Student: The target is a HicB-like antitoxin domain-containing protein from Lactobacillales.

Target sequence: MNPITKIWRRKMKKRLVVYPAIFDDSENKKGVYSVEFPDVPDALTYGNSLAEALDRAPEALGLSLYELENLPDPSDINDIRKKNPQAIVNLVSVDLEKIRLTVKVPYVRKNTTLPADIAQQAEERNINFSETLLEGLKQKLKP

Starting minibinder: SPEPDSPEAKEKRAELMQELLQLHPELMQALARGDPNQEAIEAAAKEVIDQIHELMKGRRERQAALQ

Predicted complex (target, then binder):
């Protein structure tokens, strides 16, 4: 398997996780939902409708989990419902690989030459030449 | 800090939640492209989350004491 094919297979890999979430509009304007995850306290979001809250919940979940080495165990959804009889309690899933799209692409060395005064000014300002070149190329490669 | 159940506390929680909603797409984009600002955006989001938790903790403690 060549390096390019290995990168594409890694990029397509899924890491699905599922946690119960509490959707509650009792403290907001009617129809405006706060979203909390009992097992993932940092996963907070909000929607101006239930549909919007449901749409945003996977992102909030993923952003809270993507750096964790050890994921919390999910609670039993029925236990969460018993504790929150006035709220909507649903399972929410997220693909943690989608959140952490760190694609290791092959890098190649490209040597380049700059006017000396520009190079000196960039160095004095601690500008990273490789990052600057990459950003410029990305802009020119947009469709 | 305002009373946990006051209109001011509810307004502050909503304001913090809106700030978090603005930070989430920025963090998603930074993660997708390996942006060097990722760590700063993440720290800002965690600070907002901590403030929301402090307001919610006070409200939950007062509600428990009243029951």

All structures and binding outcomes here are computed predictions, with no experiment behind them.

In which direction do tyrosine in place of the binder's Leu21 and lysine in place of its His24 push binding?

Tutor: Downward, by prediction. Both sit on helix 1, where Leu21 rests against the target's Thr45, Tyr46 and Arg56, and His24 against its Ala60 and Leu63. The candidate has no reliable pose, and either substitution could be responsible.

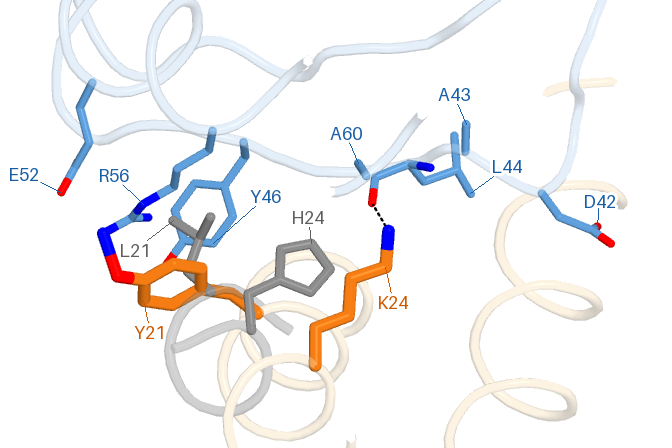
Lysine in place of His24 and tyrosine in place of Leu21, with old side chains gray, new ones orange, and target residues, including Tyr46, Arg56 and Ala60, blue. Here and below, any dashes link polar atoms that lie close in one sampled model; the description keeps to bonds found in a majority of the models.

Student: Before I order alanine in place of Leu27, glutamate in place of Leu31 and serine in place of Gln63, do they hurt binding?

Tutor: Yes, predicted binding suffers. The leucines cover the target's Leu63 and Tyr66, while Gln63 only grazes its Glu27. Stripping away that hydrophobic cover may be why the candidate cannot be placed with confidence.

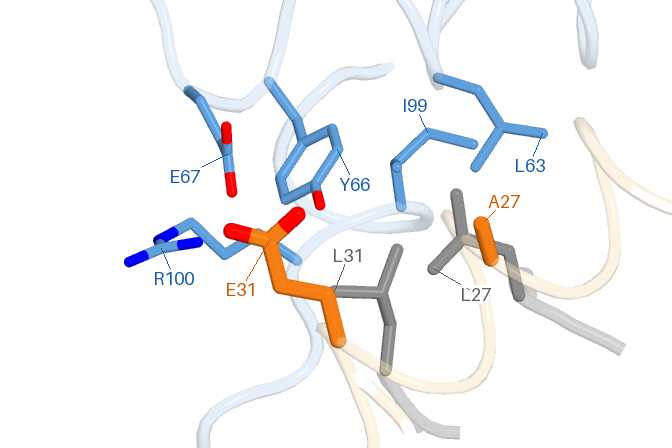
Glutamate in place of Leu31 and alanine in place of Leu27, overlaid on the incumbent's pose near target Leu63 and Tyr66.

Student: Should arginine in place of His24 count as a downgrade from the incumbent?

Tutor: Yes, a predicted downgrade, with an uncertain pose. A long, positive side chain plausibly suits the target's nonpolar Ala60 and Leu63 poorly, which would fit the earlier lysine too.

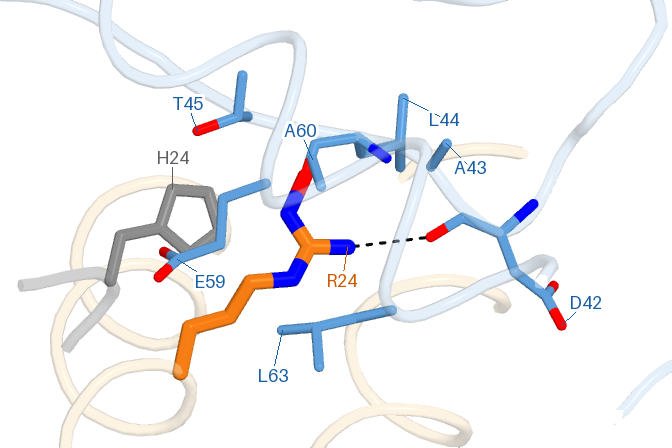
Arginine in place of His24, with target Glu59, Ala60 and Leu63.

Student: Which way does binding go with phenylalanine in place of Arg13, asparagine in place of Leu27 and glutamine in place of Met56?

Tutor: Steeply downward in the model. In the incumbent, Arg13 brushes the target's Glu27, Leu27 meets its Leu63, and Met56 its Glu36. No dependable pose emerges, so the three effects cannot be untangled.

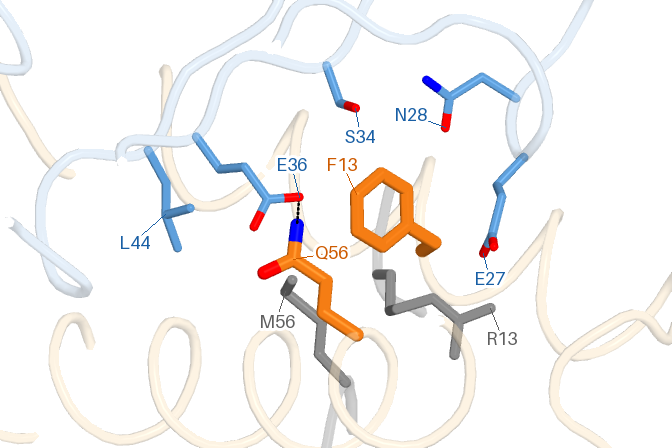
Phenylalanine in place of Arg13 and glutamine in place of Met56, with target Glu27 and Glu36.

Student: Would isoleucine in place of Pro25 and lysine in place of Ile49 hurt binding?

Tutor: No, they are predicted to help, and this becomes the incumbent. Pro25 has no lasting contact, whereas Ile25 reaches the target's Arg56. On helix 2, Lys49 keeps isoleucine's packing against the target's Asp42 and Leu44, adding a salt bridge to that aspartate and a hydrogen bond to its backbone. Lysine's greasy stem and charged tip seem well matched here, though the pose shifts and neither substitution earns sole credit.

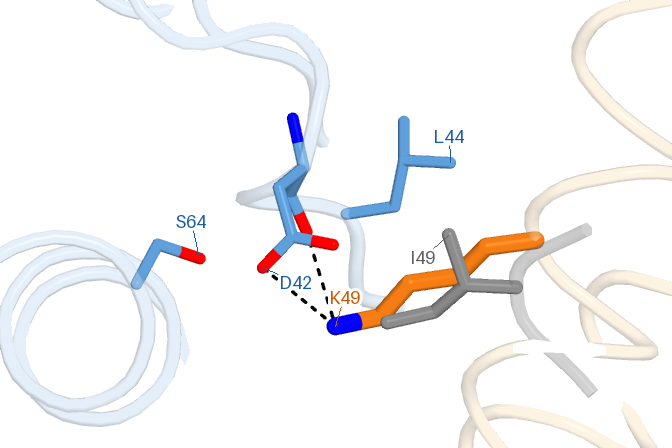
Lysine in place of Ile49, with target Asp42 and Leu44.

Student: Is lysine in place of Leu31 a step down from this incumbent?

Tutor: Yes, a large one by prediction. Leu31 now lies against the target's Val103, and with lysine the pose becomes doubtful. A charge is probably unwelcome against that nonpolar side chain.

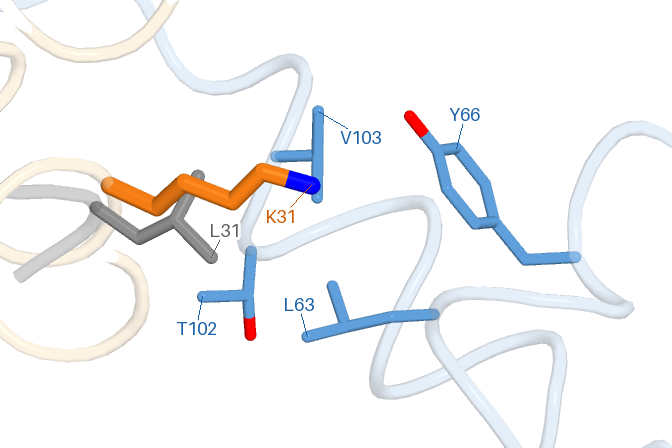
Lysine in place of Leu31, overlaid on the incumbent's pose near target Tyr66 and Val103.

Student: Where do lysine in place of Gln22, isoleucine in place of Glu39 and leucine in place of Met56 take binding?

Tutor: Upward, as computed, and all three carry forward. Local contacts don't explain it: binder positions 22 and 39 have no steady partner before or after, and 56 still just skims the target's Glu36. Elsewhere, the binder's Met28 gains packing with target Leu63, its Pro36 with target Pro106, and its Leu31 forms a backbone hydrogen bond with target Lys104.

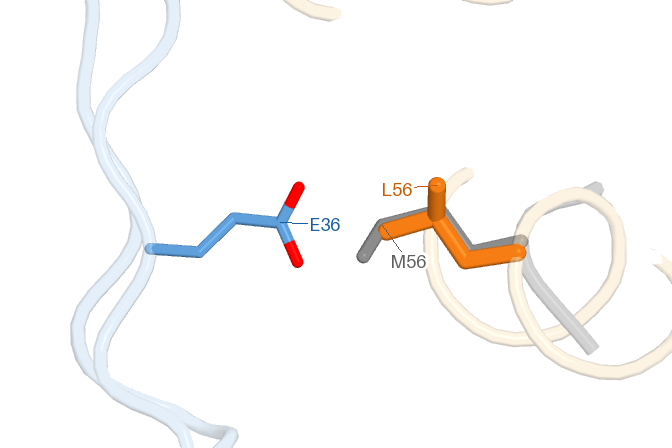
Leucine in place of Met56, with target Glu36.

Student: Before glutamate in place of Arg33 and tyrosine in place of Arg59 go on my order sheet, do they cost any binding?

Tutor: No, the prediction is essentially neutral, so the incumbent stays. Position 33 hardly reaches the target's Lys104 either way. Tyr59 trades a salt bridge with the target's Glu27 for packing there and hydrogen bonds to its Asp24 and Ser26. The pose moves, and gains may offset losses.

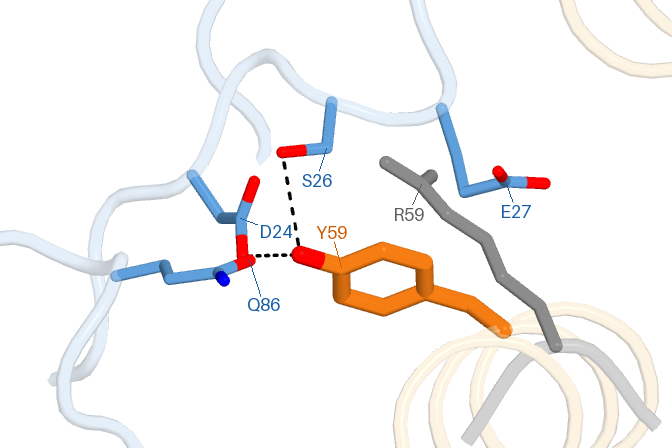
Tyrosine in place of Arg59, with the old binder overlaid on the new pose near target Asp24, Ser26 and Glu27.

Student: Is the candidate with leucine in place of Ala14, threonine in place of Ala32 and glutamate in place of Gln38 a downgrade?

Tutor: Yes, a severe one in the model. Ala14 lightly touches the target's Glu27 and Asn28, and Ala32 its Thr102 and Lys104. Gln38 hydrogen-bonds to that lysine's backbone. Crowding or loss of that bond could matter, but there is no trustworthy pose to check.

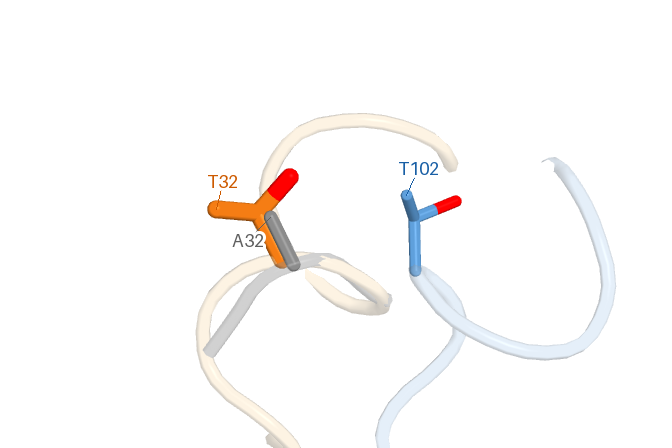
Threonine in place of Ala32, overlaid on the incumbent's pose near target Thr102.

Student: In which direction do tyrosine in place of Arg13 and leucine in place of Arg59 push binding?

Tutor: Far downward, by prediction, leaving no convincing pose. Both arginines form salt bridges with the target's Glu27, and neither replacement can offer that acid a positive partner.

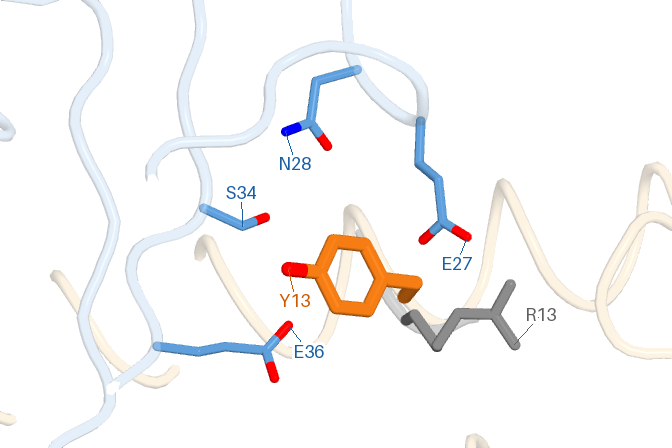
Tyrosine in place of Arg13, overlaid on the incumbent's pose near target Glu27 and Asn28.

Student: Does binding suffer with threonine in place of Gln18, alanine in place of Leu56 and tyrosine in place of Arg59?

Tutor: Yes, it is expected to suffer badly. The shorter Thr18 loses the target's Tyr46, and Ala56 loses a faint touch on its Glu36. Tyr59 leans on the target's Glu27 without the salt bridge or tyrosine's earlier hydrogen bonds, so little seems to compensate.

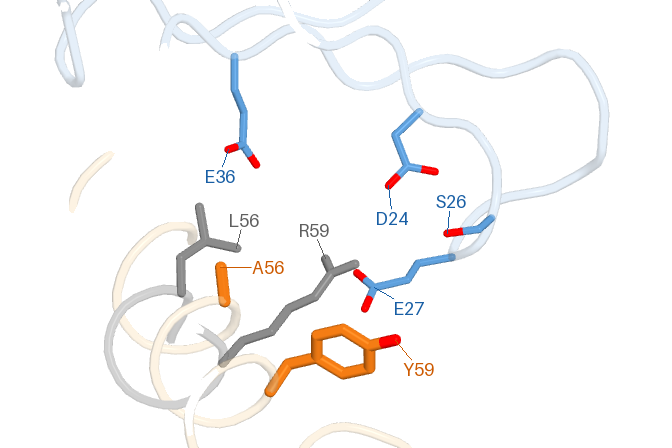
Tyrosine in place of Arg59 and alanine in place of Leu56, with target Glu27 and Glu36.

Student: Should I consider leucine in place of Met17 a downgrade?

Tutor: Yes, a major predicted downgrade. Met17 spans the target's Ser34 and Tyr46, while leucine keeps only the tyrosine, and the binder's His24 loses its packing against target Thr45. Methionine's reach and flexibility may matter in this pose.

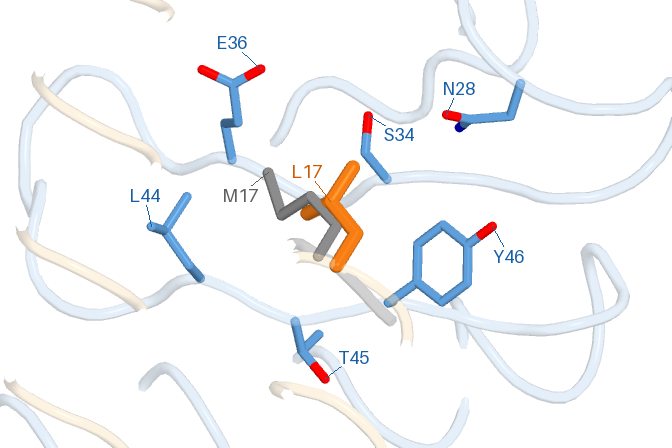
Leucine in place of Met17, with target Ser34 and Tyr46.

Student: Which way does glutamate in place of Leu56 move binding?

Tutor: Downward, as modelled. Leucine's marginal contact with the target's Glu36 disappears, perhaps because the two acids repel.

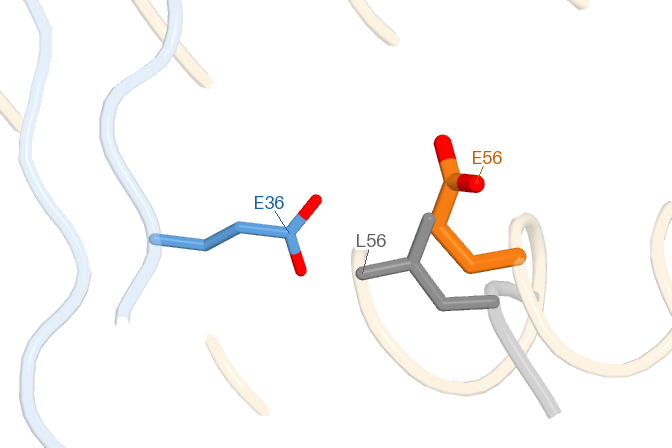
Glutamate in place of Leu56, with target Glu36.

Student: Before I order tryptophan in place of Lys10 and arginine in place of Met28, would they weaken binding?

Tutor: Yes, greatly, the prediction says. Lys10 lies along the target's Glu27, and Met28 against its Glu59 and Leu63. Removing a positive charge near an acid or adding one beside a leucine could each hurt, but the new pose is unresolved.

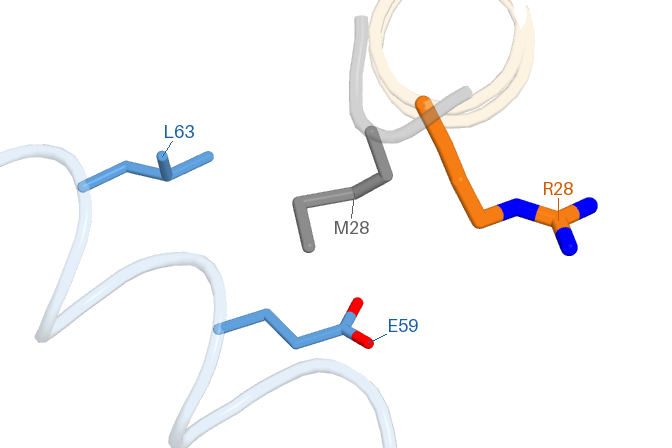
Arginine in place of Met28, overlaid on the incumbent's pose near target Glu59 and Leu63.

Student: Does glutamine in place of Arg13 fall below the incumbent?

Tutor: Yes, its computed binding is weaker. The salt bridge to the target's Glu27 dwindles to a glancing contact. A new hydrogen bond from binder Gln18 to target Asn48 apparently cannot make up for it.

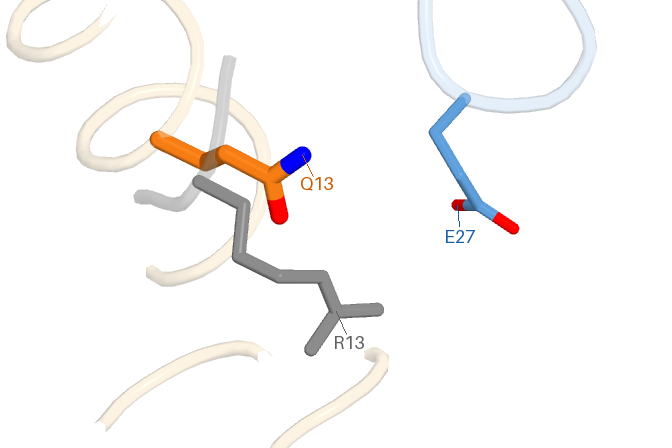
Glutamine in place of Arg13, with target Glu27.

Student: Where does arginine in place of Leu31 send binding?

Tutor: Sharply downward in the prediction, with no credible pose. Leu31 sits against the target's Val103 and pairs backbones with its Lys104. As with lysine and glutamate here, charge seems a poor replacement for hydrophobic packing.

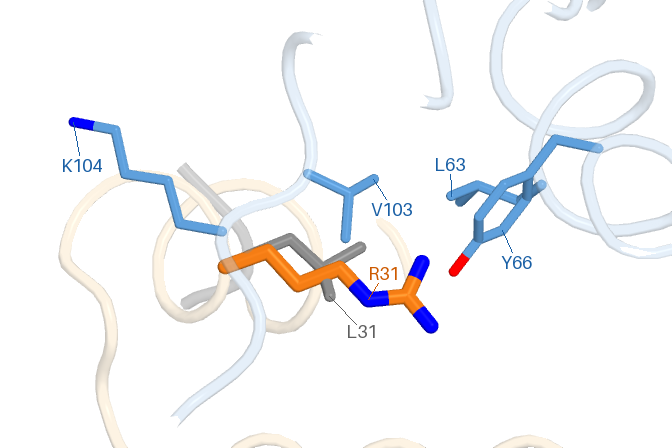
Arginine in place of Leu31, overlaid on the incumbent's pose near target Val103 and Lys104.

Student: Before I put tyrosine in place of His24 on the order sheet, does it hurt binding?

Tutor: No, predicted binding improves greatly, making this the incumbent. His24 hydrogen-bonds to the target's Thr45 and Glu59. Tyr24 instead lies against its Asp42 and Leu44 and hydrogen-bonds to the aspartate's backbone, a site that appears to suit a ring tipped with a hydroxyl. The pose shifts too: binder Ala14, Gln18 and Leu21 gain target Asn28, Asn48 and Thr45 respectively, while binder Met17 and Leu20 lose contacts.

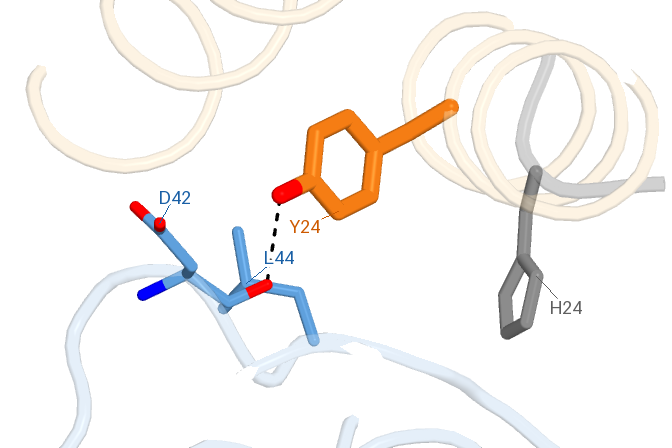
Tyrosine in place of His24, with the old binder overlaid on the new pose near target Asp42 and Leu44.

Student: Which design is best overall?

Tutor: That one, with a confidently modelled interface and far better predicted binding than the start. It carries Lys22, Tyr24, Ile25, Ile39, Lys49 and Leu56.

Final sequence: SPEPDSPEAKEKRAELMQELLKLYIELMQALARGDPNQIAIEAAAKEVKDQIHELLKGRRERQAALQ

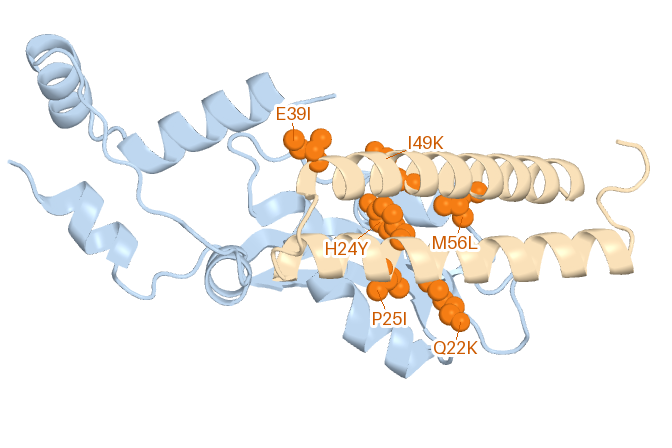
The final complex, with the target pale blue, the binder pale orange and side chains that differ from the start as orange spheres.

Student: What does this target want from a binder?

Tutor: The predictions favor hydrophobic cover over the target's strand from Leu44 to Tyr46, supplied by the binder's Leu21, Tyr24, Ile25 and Ile52. Beside it, they favor hydrogen bonds to the target's Asp42 and Pro41 backbone, from binder Tyr24 and His53, and a positive Lys49 facing that aspartate. Only the tyrosine's benefit is shown in isolation.

They also favor positive partners for the target's other acids: binder Arg13 and Arg62 for Glu27, Arg59 for Asp24, and Arg60 for Glu36. Tyrosine looks tolerable at 59 when it makes hydrogen bonds of its own.

On the binder, they argue against charge at 31, a long positive side chain at 24, an acid at 56, losing Arg13, and leucine at 17. Those lessons come from earlier poses, so apply them with care: in the final model, it is the binder's Ala32 that meets the target's Val103 and Lys104.